Q: This site on a phage integrase family protein from Rhodobacterales mixes arginine-rich helices, scattered acids and exposed hydrophobic loop residues. How can a 64-residue minibinder satisfy all three?

Target: MPDLTERGFVATKPWPDWMLEALANAPDDVRIAGELIRGTGQRPAASIKMLRSVFKGEWVSITDEKGDKTFDIYCPARLRMLVESLEKGPRHVLAKSENAPRSYDSVEKSFRAWRTTLVDLAKEHGDYARRYTLHALLRRLSGAAGRELQTCRRSSCSARIRSSAV

Starting binder: NYENVSEKDFLKAFEQSLKKAKKKGLSGKKARAFMKREMGFEETSDKEFQDIYDEEYKKYKKSQ

Here is the predicted structure of the unmutated complex.
């Protein structure tokens, strides 16, 4: 029996296209969390806690992991339209209440429940959904069908105009 | 293109990593930490891997 743990054979990997496509039909909390991670390139916990106020049209204000610097990155149209579509009032994009975000743990629980519904779809692609985590979405902003949208800071974002594939 | 991994292959890899942990005399949290690295889930949170472990362990027990 070959050692199936070798060479990262079963390792978590960036989400495949079939799973990215499935995200559109996920429950709202899972879908919004996924689009935040996908569009901002931030870690899941940071993405889930984002304030609506950091979204400023074509730009998203990001505070680095140390919390000592803030910079703007380009906000993809897909994410901008999602945020603009959400009910006004709550301070956070993914709100628990008026002034509090959903916790990472509660969203991750919803994600696991949604992922369980993907058993048959994964089998159609010869795949297994449990290998794909929220962090795996972060590793590449899009799957094989999508070309990567590179996040770019406002001061250096000239590539946005030339990226017509998205 | 990605290598796709079936449920059967993933369960087999889980079994192999569990056997390796047992051979090393590991148990509990230490075994899970070893298996997390062995299976290539270093970037996954400990909580998220714990949930994967619990679900695969249930399947493993049923297959015995």
């Amino acid at each position: 029996m070959p050692d199936l743990t070798e060479r990262g054979f079963v390792a978590t990997k960036p989400w495949p296209d079939w799973m990215l496509e499935a995200l559109a039909n996920a429950p709202d909390d899972v879908r919004i969390a996924g689009e935040l991670i996908r569009g901002t390139g931030q870690r899941p916990a940071a993405s889930i806690k984002m304030l609506r106020s950091v979204f400023k049209g074509e730009w998203v204000s990001i505070t680095d992991e140390k919390g000592d610097k803030t910079f703007d990155i380009y906000c993809p149209a897909r994410l901008r339209m999602l945020v603009e579509s959400l009910e006004k009032g709550p301070r956070h994009v993914l709100a628990k209440s008026e002034n509090a975000p959903r916790s990472y743990d509660s969203v991750e629980k919803s994600f696991r429940a949604w992922r369980t519904t993907l058993v048959d779809l994964a089998k159609e692609h010869g795949d297994y959904a449990r290998r794909y985590t929220l962090h795996a979405l972060l590793r590449r902003l899009s799957g094989a069908a999508g070309r990567e949208l590179q996040t770019c800071r406002r001061s250096s974002c000239s590539a946005r105009i030339r990226s017509s594939a998205v | 293109n990605y290598e796709n991994v079936s449920e059967k292959d993933f369960l087999k890899a889980f079994e192999q990593s569990l056997k390796k942990a047992k051979k090393k005399g590991l148990s509990g949290k230490k075994a899970r930490a070893f298996m997390k690295r062995e299976m290539g889930f270093e970037e996954t949170s400990d909580k998220e891997f714990q949930d994967i472990y619990d679900e695969e362990y249930k399947k493993y027990k049923k297959s015995q």

A: Comparing mutants offers clues. Every structure and binding outcome here comes from computation, not experiment. Replaced residues are the binder's, and the partners they touch are the target's.

Q: Binder Phe10 packs against target Val10, Tyr128 and Arg131, while Glu38 hydrogen-bonds to Thr5 near Asp3. What do F10N and E38N together do to affinity?

A: They are predicted to lower it, and no reliable binding arrangement emerges. Losing the aromatic ring may be responsible, but the pair cannot be separated.

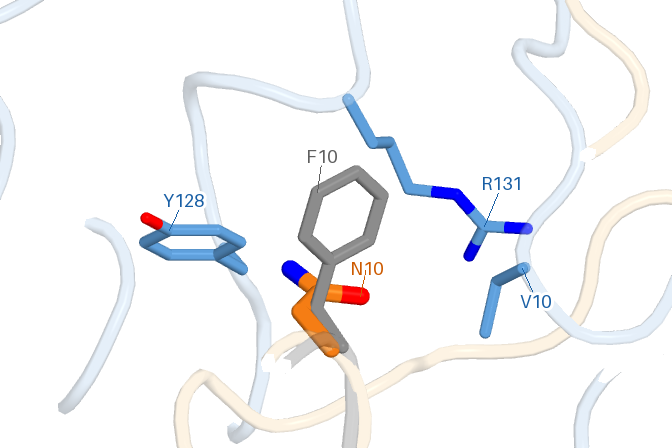
F10N is overlaid on the earlier pose beside target Val10, Tyr128 and Arg131, with the old side chain gray, the new orange and the target blue. These views use one predicted model apiece and draw its polar contacts as dashes; some don't hold up in repeat predictions, and the text doesn't count them.

Q: Glu56 hydrogen-bonds to target Tyr128 and forms a salt bridge with Arg130. Is E56D tolerated?

A: Yes, with predicted affinity essentially unchanged. The shorter acid keeps both interactions. The starting design remains the current lead.

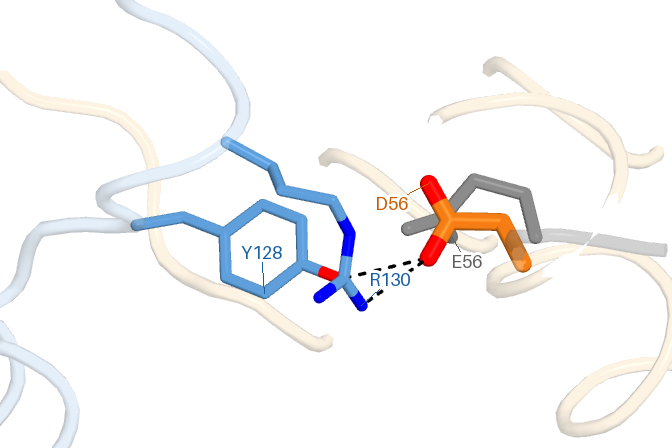
E56D is shown with target Tyr128 and Arg130.

Q: Glu7 rests on target Tyr128, and Glu43 pairs with Arg139. Do E7D and E43D weaken or strengthen binding?

A: They weaken it in the prediction, leaving the placement uncertain. Both keep their charge, so lost reach at either position may matter.

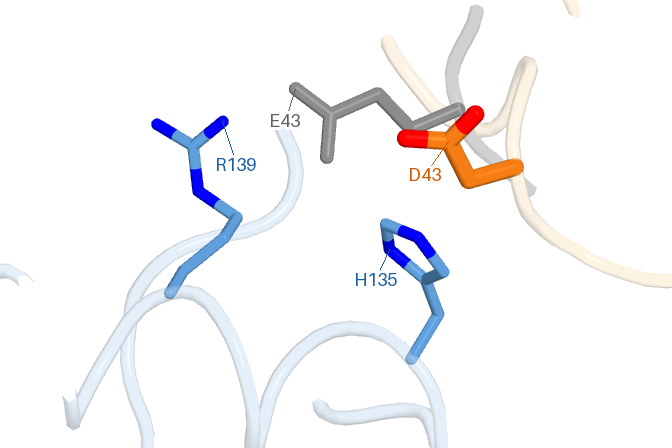
E43D is shown with target His135 and Arg139.

Q: Loop residue Val5 contacts target Phe9, Val10 and Arg131, and Lys47 grazes Asp105. What do V5M and K47A do to affinity?

A: They raise predicted affinity, and this mutant becomes the current lead. Met5 packs on Val10 and Arg131 and retains the backbone hydrogen bond to Tyr128. Ala47 removes a positive charge near Arg112. Either replacement could explain the gain.

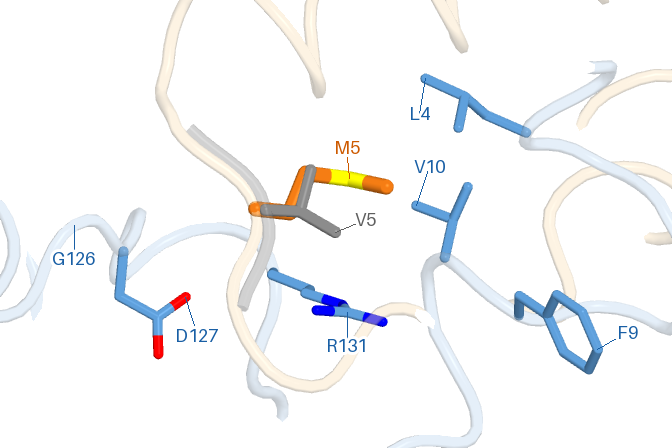
V5M is shown with target Phe9, Val10 and Arg131.

Q: Binder Phe10 and Phe41 both touch target Val10, with Phe41 also on Ala11 and Thr133. Are F10Y and F41M tolerated?

A: No, predicted affinity falls sharply, with no dependable pose. The added hydroxyl or the lost ring may disrupt this hydrophobic cluster.

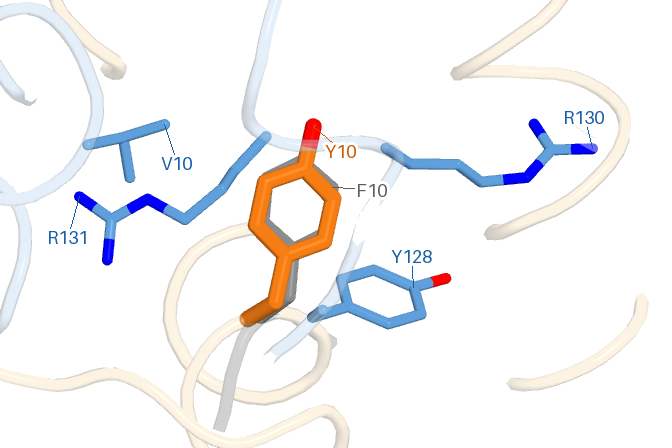
F10Y is shown with target Val10, Tyr128 and Arg131.

Q: Glu48, in the third helix, pairs with target Arg115 and presses against Glu108, Arg112 and Thr133. Does E48D weaken or strengthen binding?

A: It greatly strengthens predicted binding, giving the new current lead. Asp48 keeps the salt bridge and the Arg112 contact. It remains near Glu108 but stops pressing on it or Thr133, so a shorter acid probably fits this space better.

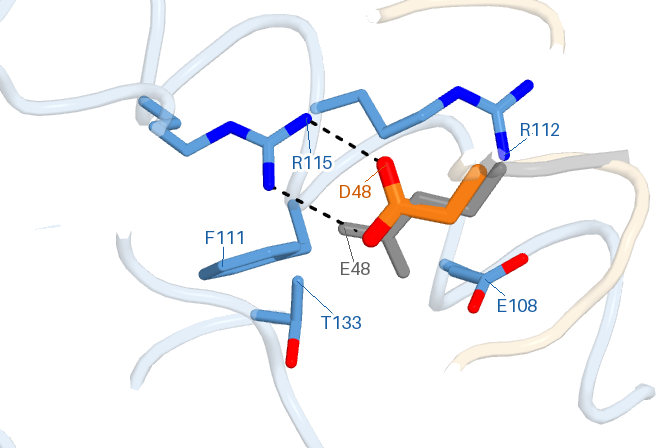
E48D is shown with target Glu108, Arg112 and Arg115.

Q: The backbone of Glu3 hydrogen-bonds to target Arg131, and Ile52 lightly brushes Arg115, Arg130 and Thr133. What do E3S and I52K do to affinity?

A: They are predicted to lower it steeply, and no trustworthy complex forms. Lysine between arginines could be repelled, though Ser3 may contribute.

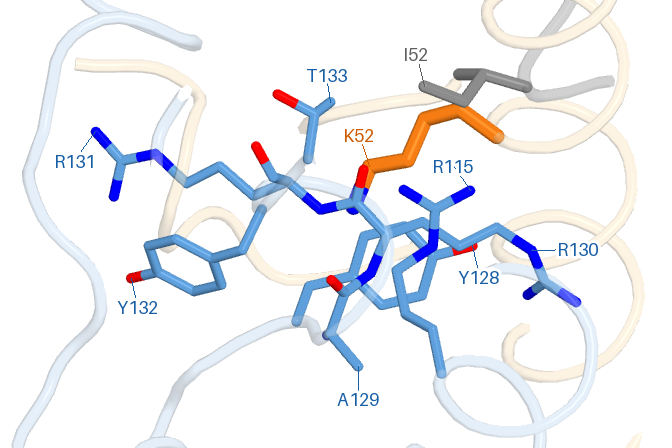
I52K is overlaid on the earlier pose near target Arg115, Arg130 and Thr133.

Q: Glu38 hydrogen-bonds to target Thr5, and Thr44 rests on Thr133. Are E38N and T44S tolerated?

A: Yes, predicted affinity even improves, making this the current lead. Both interactions survive, while binder Asn4 and Glu43 gain hydrogen bonds to target Lys13 and His135. Removing an acid near target Asp3 may help, though neither replacement is isolated. This also points to F10N in the earlier loss with E38N.

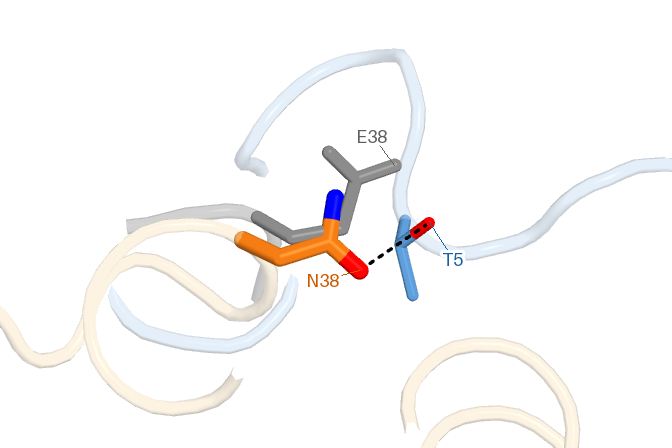
E38N is shown with target Thr5.

Q: Glu3 holds target Arg131 through its backbone. Does E3K weaken or strengthen binding?

A: Neither; predicted binding is steady, and the current lead stays. Lys3 keeps that bond, which presumably depends little on the side chain.

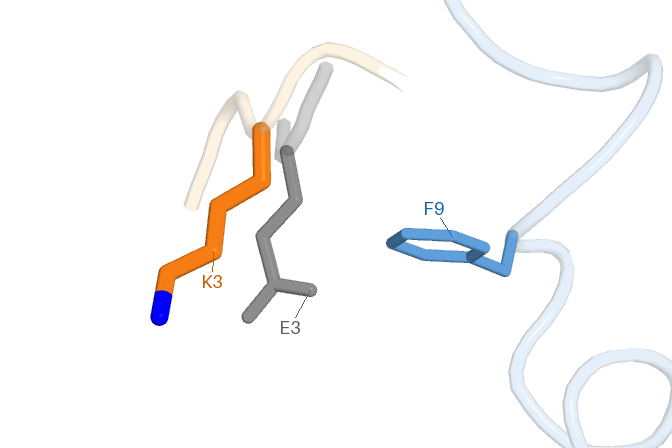
E3K is shown with target Phe9.

Q: Asn4 hydrogen-bonds to target Lys13 and the His125 backbone, while Lys20 bonds to Asp3 and Thr5. What do N4E and K20I do to affinity?

A: They lower it in the model. Glu4 only skims Arg131, and Ile20 merely rests against Thr5. Losing the hydrogen bonds and Lys20's salt bridge is the likely cost.

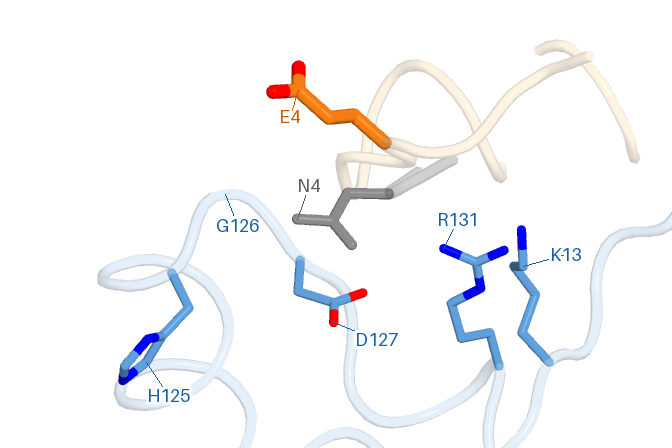
N4E is shown with target Lys13, His125 and Arg131.

Q: Glu7 lies against target Tyr128, and Asp51 pairs with Arg112. Are E7L and D51H tolerated?

A: No, much of the predicted affinity is lost, and the binder has no credible placement. Removing two acids facing a basic surface is a plausible cause.

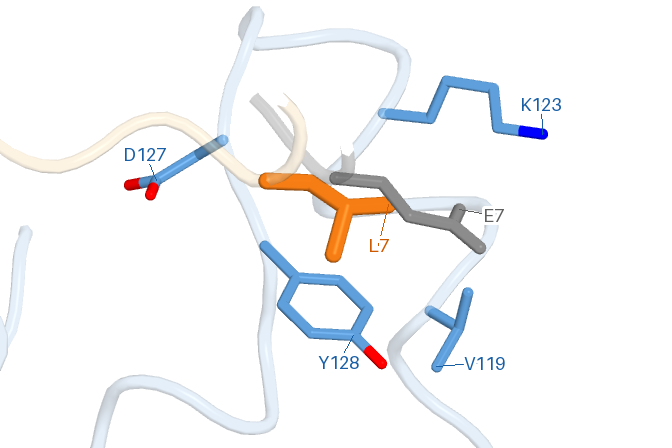
E7L is overlaid on the earlier pose near target Lys123 and Tyr128.

Q: Glu3 bonds to target Arg131, and Lys12 packs on Met1 and Leu4. Do E3K and K12L weaken or strengthen binding?

A: Neither, by prediction, so the current lead stands. Lys3 loses its backbone bond here, while Leu12 keeps both contacts, probably substituting for lysine's hydrocarbon stem.

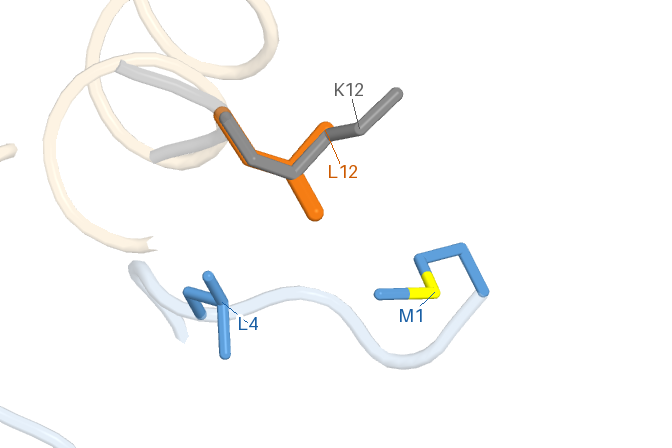
K12L is shown with target Met1 and Leu4.

Q: Asp48 pairs with target Arg115 and touches Arg112. What does reverting it with D48E do to affinity?

A: It lowers computed affinity. Glu48 keeps its salt bridge but meets Thr133 again, and binder Asp51 and Glu43 lose their bridges to Arg112 and Arg139. The extra length seems to unsettle other pairings.

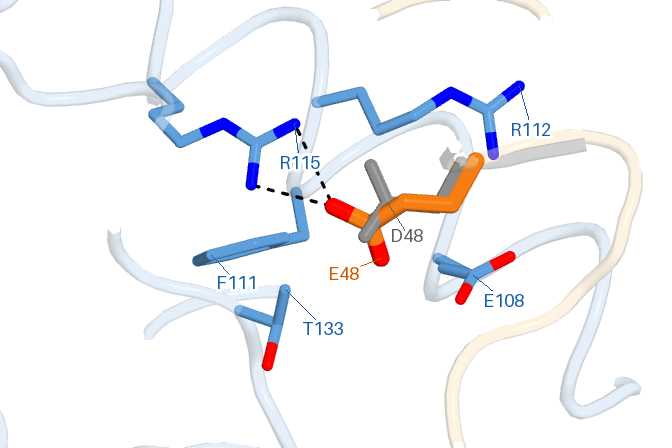
D48E is shown with target Arg112, Arg115 and Thr133.

Q: Glu55 lies against target Arg130, and Lys59 hydrogen-bonds to Tyr128. Are E55I and K59W tolerated?

A: No, predicted affinity drops heavily, without a convincing pose. This patch may need flexible polar side chains rather than bulky hydrophobic ones.

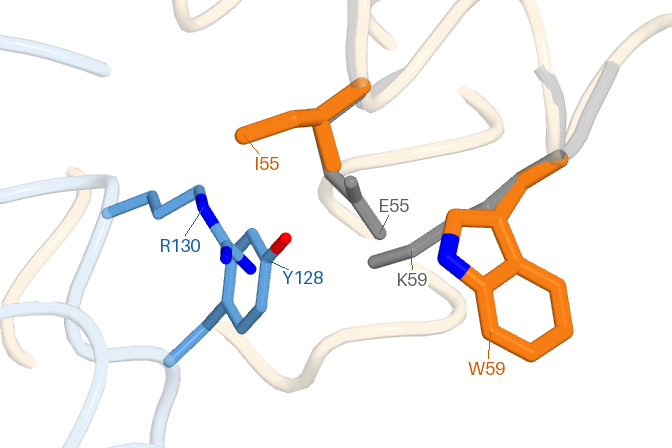
E55I and K59W are overlaid on the earlier pose near target Tyr128 and Arg130.

Q: Ser6 sits loosely by target Gly126, Asp127 and Tyr128, and Asp48 pairs with Arg115. Do S6A and D48E weaken or strengthen binding?

A: They weaken predicted binding greatly. The binder shifts, Ala6 meets Asp127, Glu48 presses on Glu108, and binder residues 3 to 5 lose contacts. The loss exceeds that of D48E alone, suggesting Ala6 adds to it.

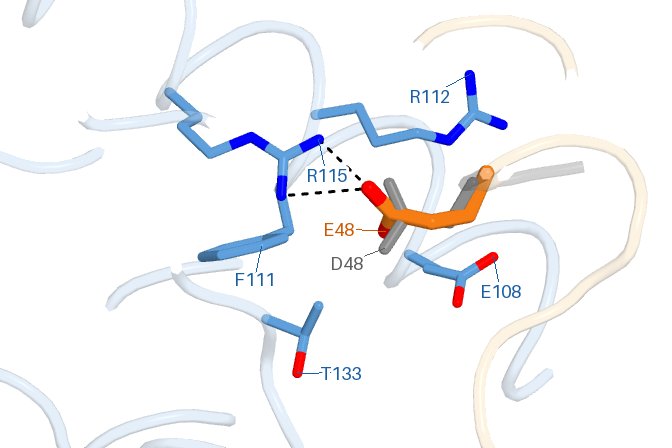
D48E is shown with target Glu108, Arg112 and Arg115.

Q: Asp51 pairs with target Arg112, and Glu55 touches Arg130. What do D51V and E55H do to affinity?

A: They lower it severely in the prediction. The binder moves, putting Val51 on Pro27 and His55 on Thr117. The two acids probably help align the third helix with the arginines.

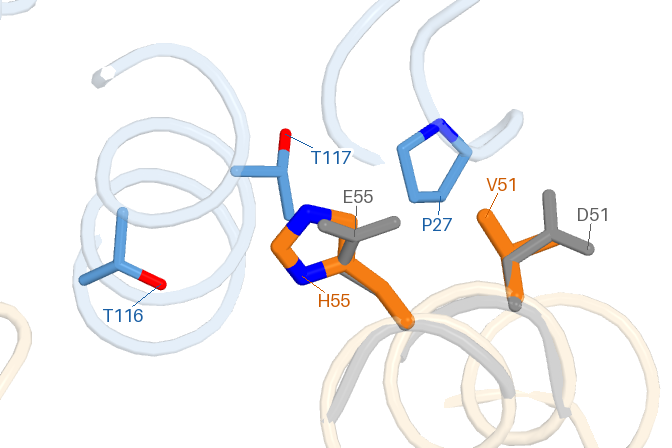
D51V and E55H are shown near target Pro27 and Thr117, with the old binder overlaid on the new pose.

Q: Phe41 covers target Val10, Ala11 and Thr133. Is F41D tolerated?

A: No, the predicted loss is large. Asp41 scarcely reaches Thr133 and leaves the other two. A small charged group apparently cannot replace the ring's hydrophobic packing.

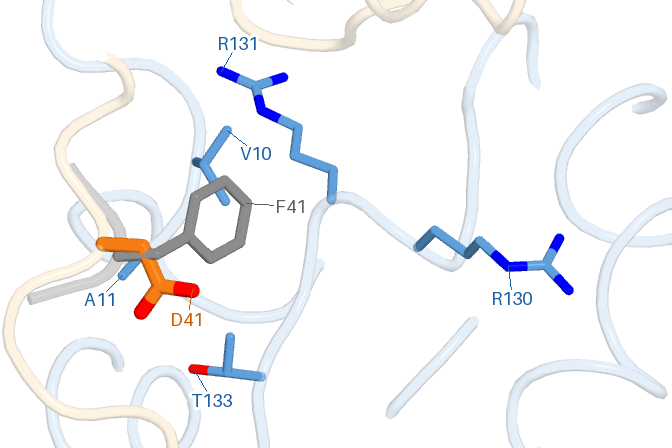
F41D is shown with target Val10, Ala11 and Thr133.

Q: Asp48 bridges to target Arg115 despite lying near Glu108. Does D48Q weaken or strengthen binding?

A: It weakens modelled binding drastically. Gln48 touches Arg112 and Thr133 and trades the salt bridge for a hydrogen bond, while binder Asp51 switches from Arg112 to Arg115 and Arg130. Glutamine fares worse than the similarly long glutamate, suggesting that charge matters alongside size.

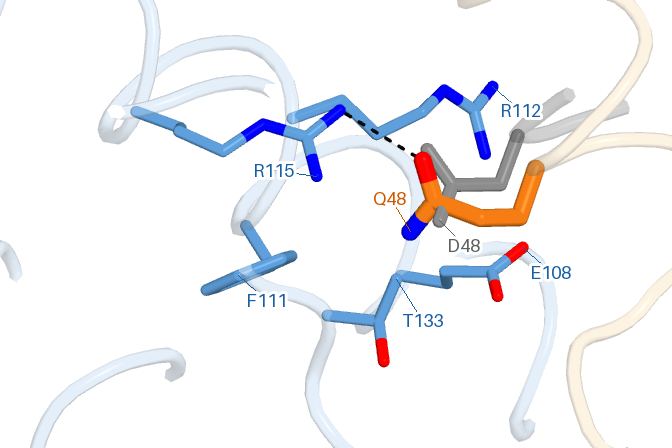
D48Q is shown with target Glu108, Arg112 and Arg115.

Q: Ala13 touches target Leu4, and Asp51 pairs with Arg112. What do A13V and D51E do to affinity?

A: Nothing meaningful; predicted affinity holds steady, and the current lead stays. Val13 still touches Leu4, and Glu51 bridges both Arg112 and Arg115. Lost packing by binder Met5 and Phe41 on target Val10 may offset that gain.

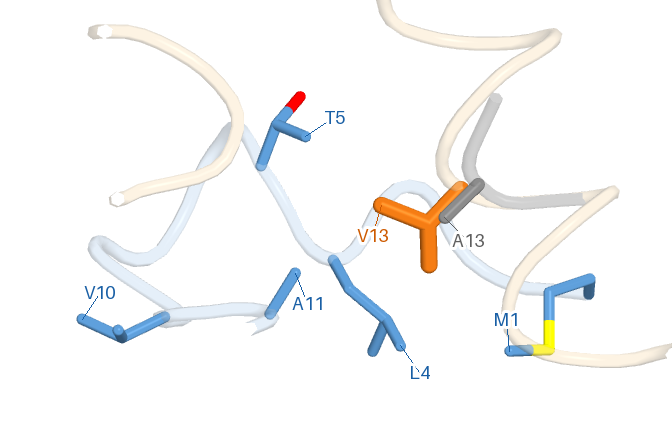
A13V is shown with target Leu4 and Val10.

Q: Which design is best overall?

A: The one carrying V5M, E38N, T44S, K47A and E48D. Its modelled interface is confident, and its predicted binding is far stronger than the starting design's.

Final binder: NYENMSEKDFLKAFEQSLKKAKKKGLSGKKARAFMKRNMGFEESSDADFQDIYDEEYKKYKKSQ

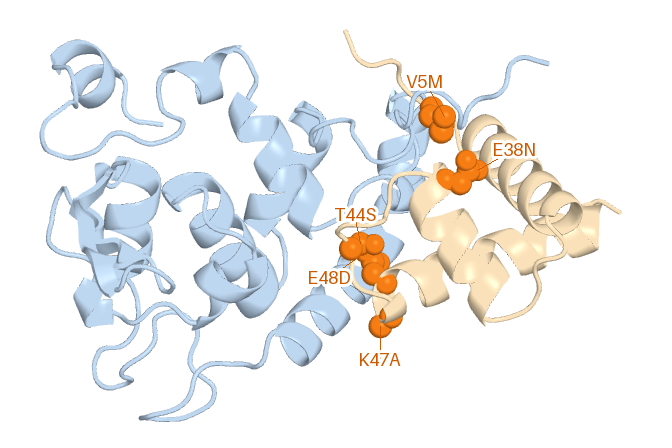
The final complex shows the target in pale blue and the binder in pale orange, with changed side chains as orange spheres.

Q: What does this target want from a binder?

A: The predictions favor hydrophobic packing around target Val10, supplied by binder Met5, Phe10 and Phe41, next to an acidic helix facing the arginines. The clearest preferences, seen in single replacements, are aspartate at 48, against target Arg115, and phenylalanine over aspartate at 41. Either acid appears to serve at binder positions 51 and 56, while 3 and 12 allow some variety.

Paired replacements more tentatively favor keeping binder Asn4, Ser6, Lys20 and Lys59 polar as they are, and retaining Glu7, Glu43 and Glu55. The predictions argue against a longer or neutral side chain at 48, polar groups in place of the phenylalanines, and stripping acids from the third helix or adding lysine at 52.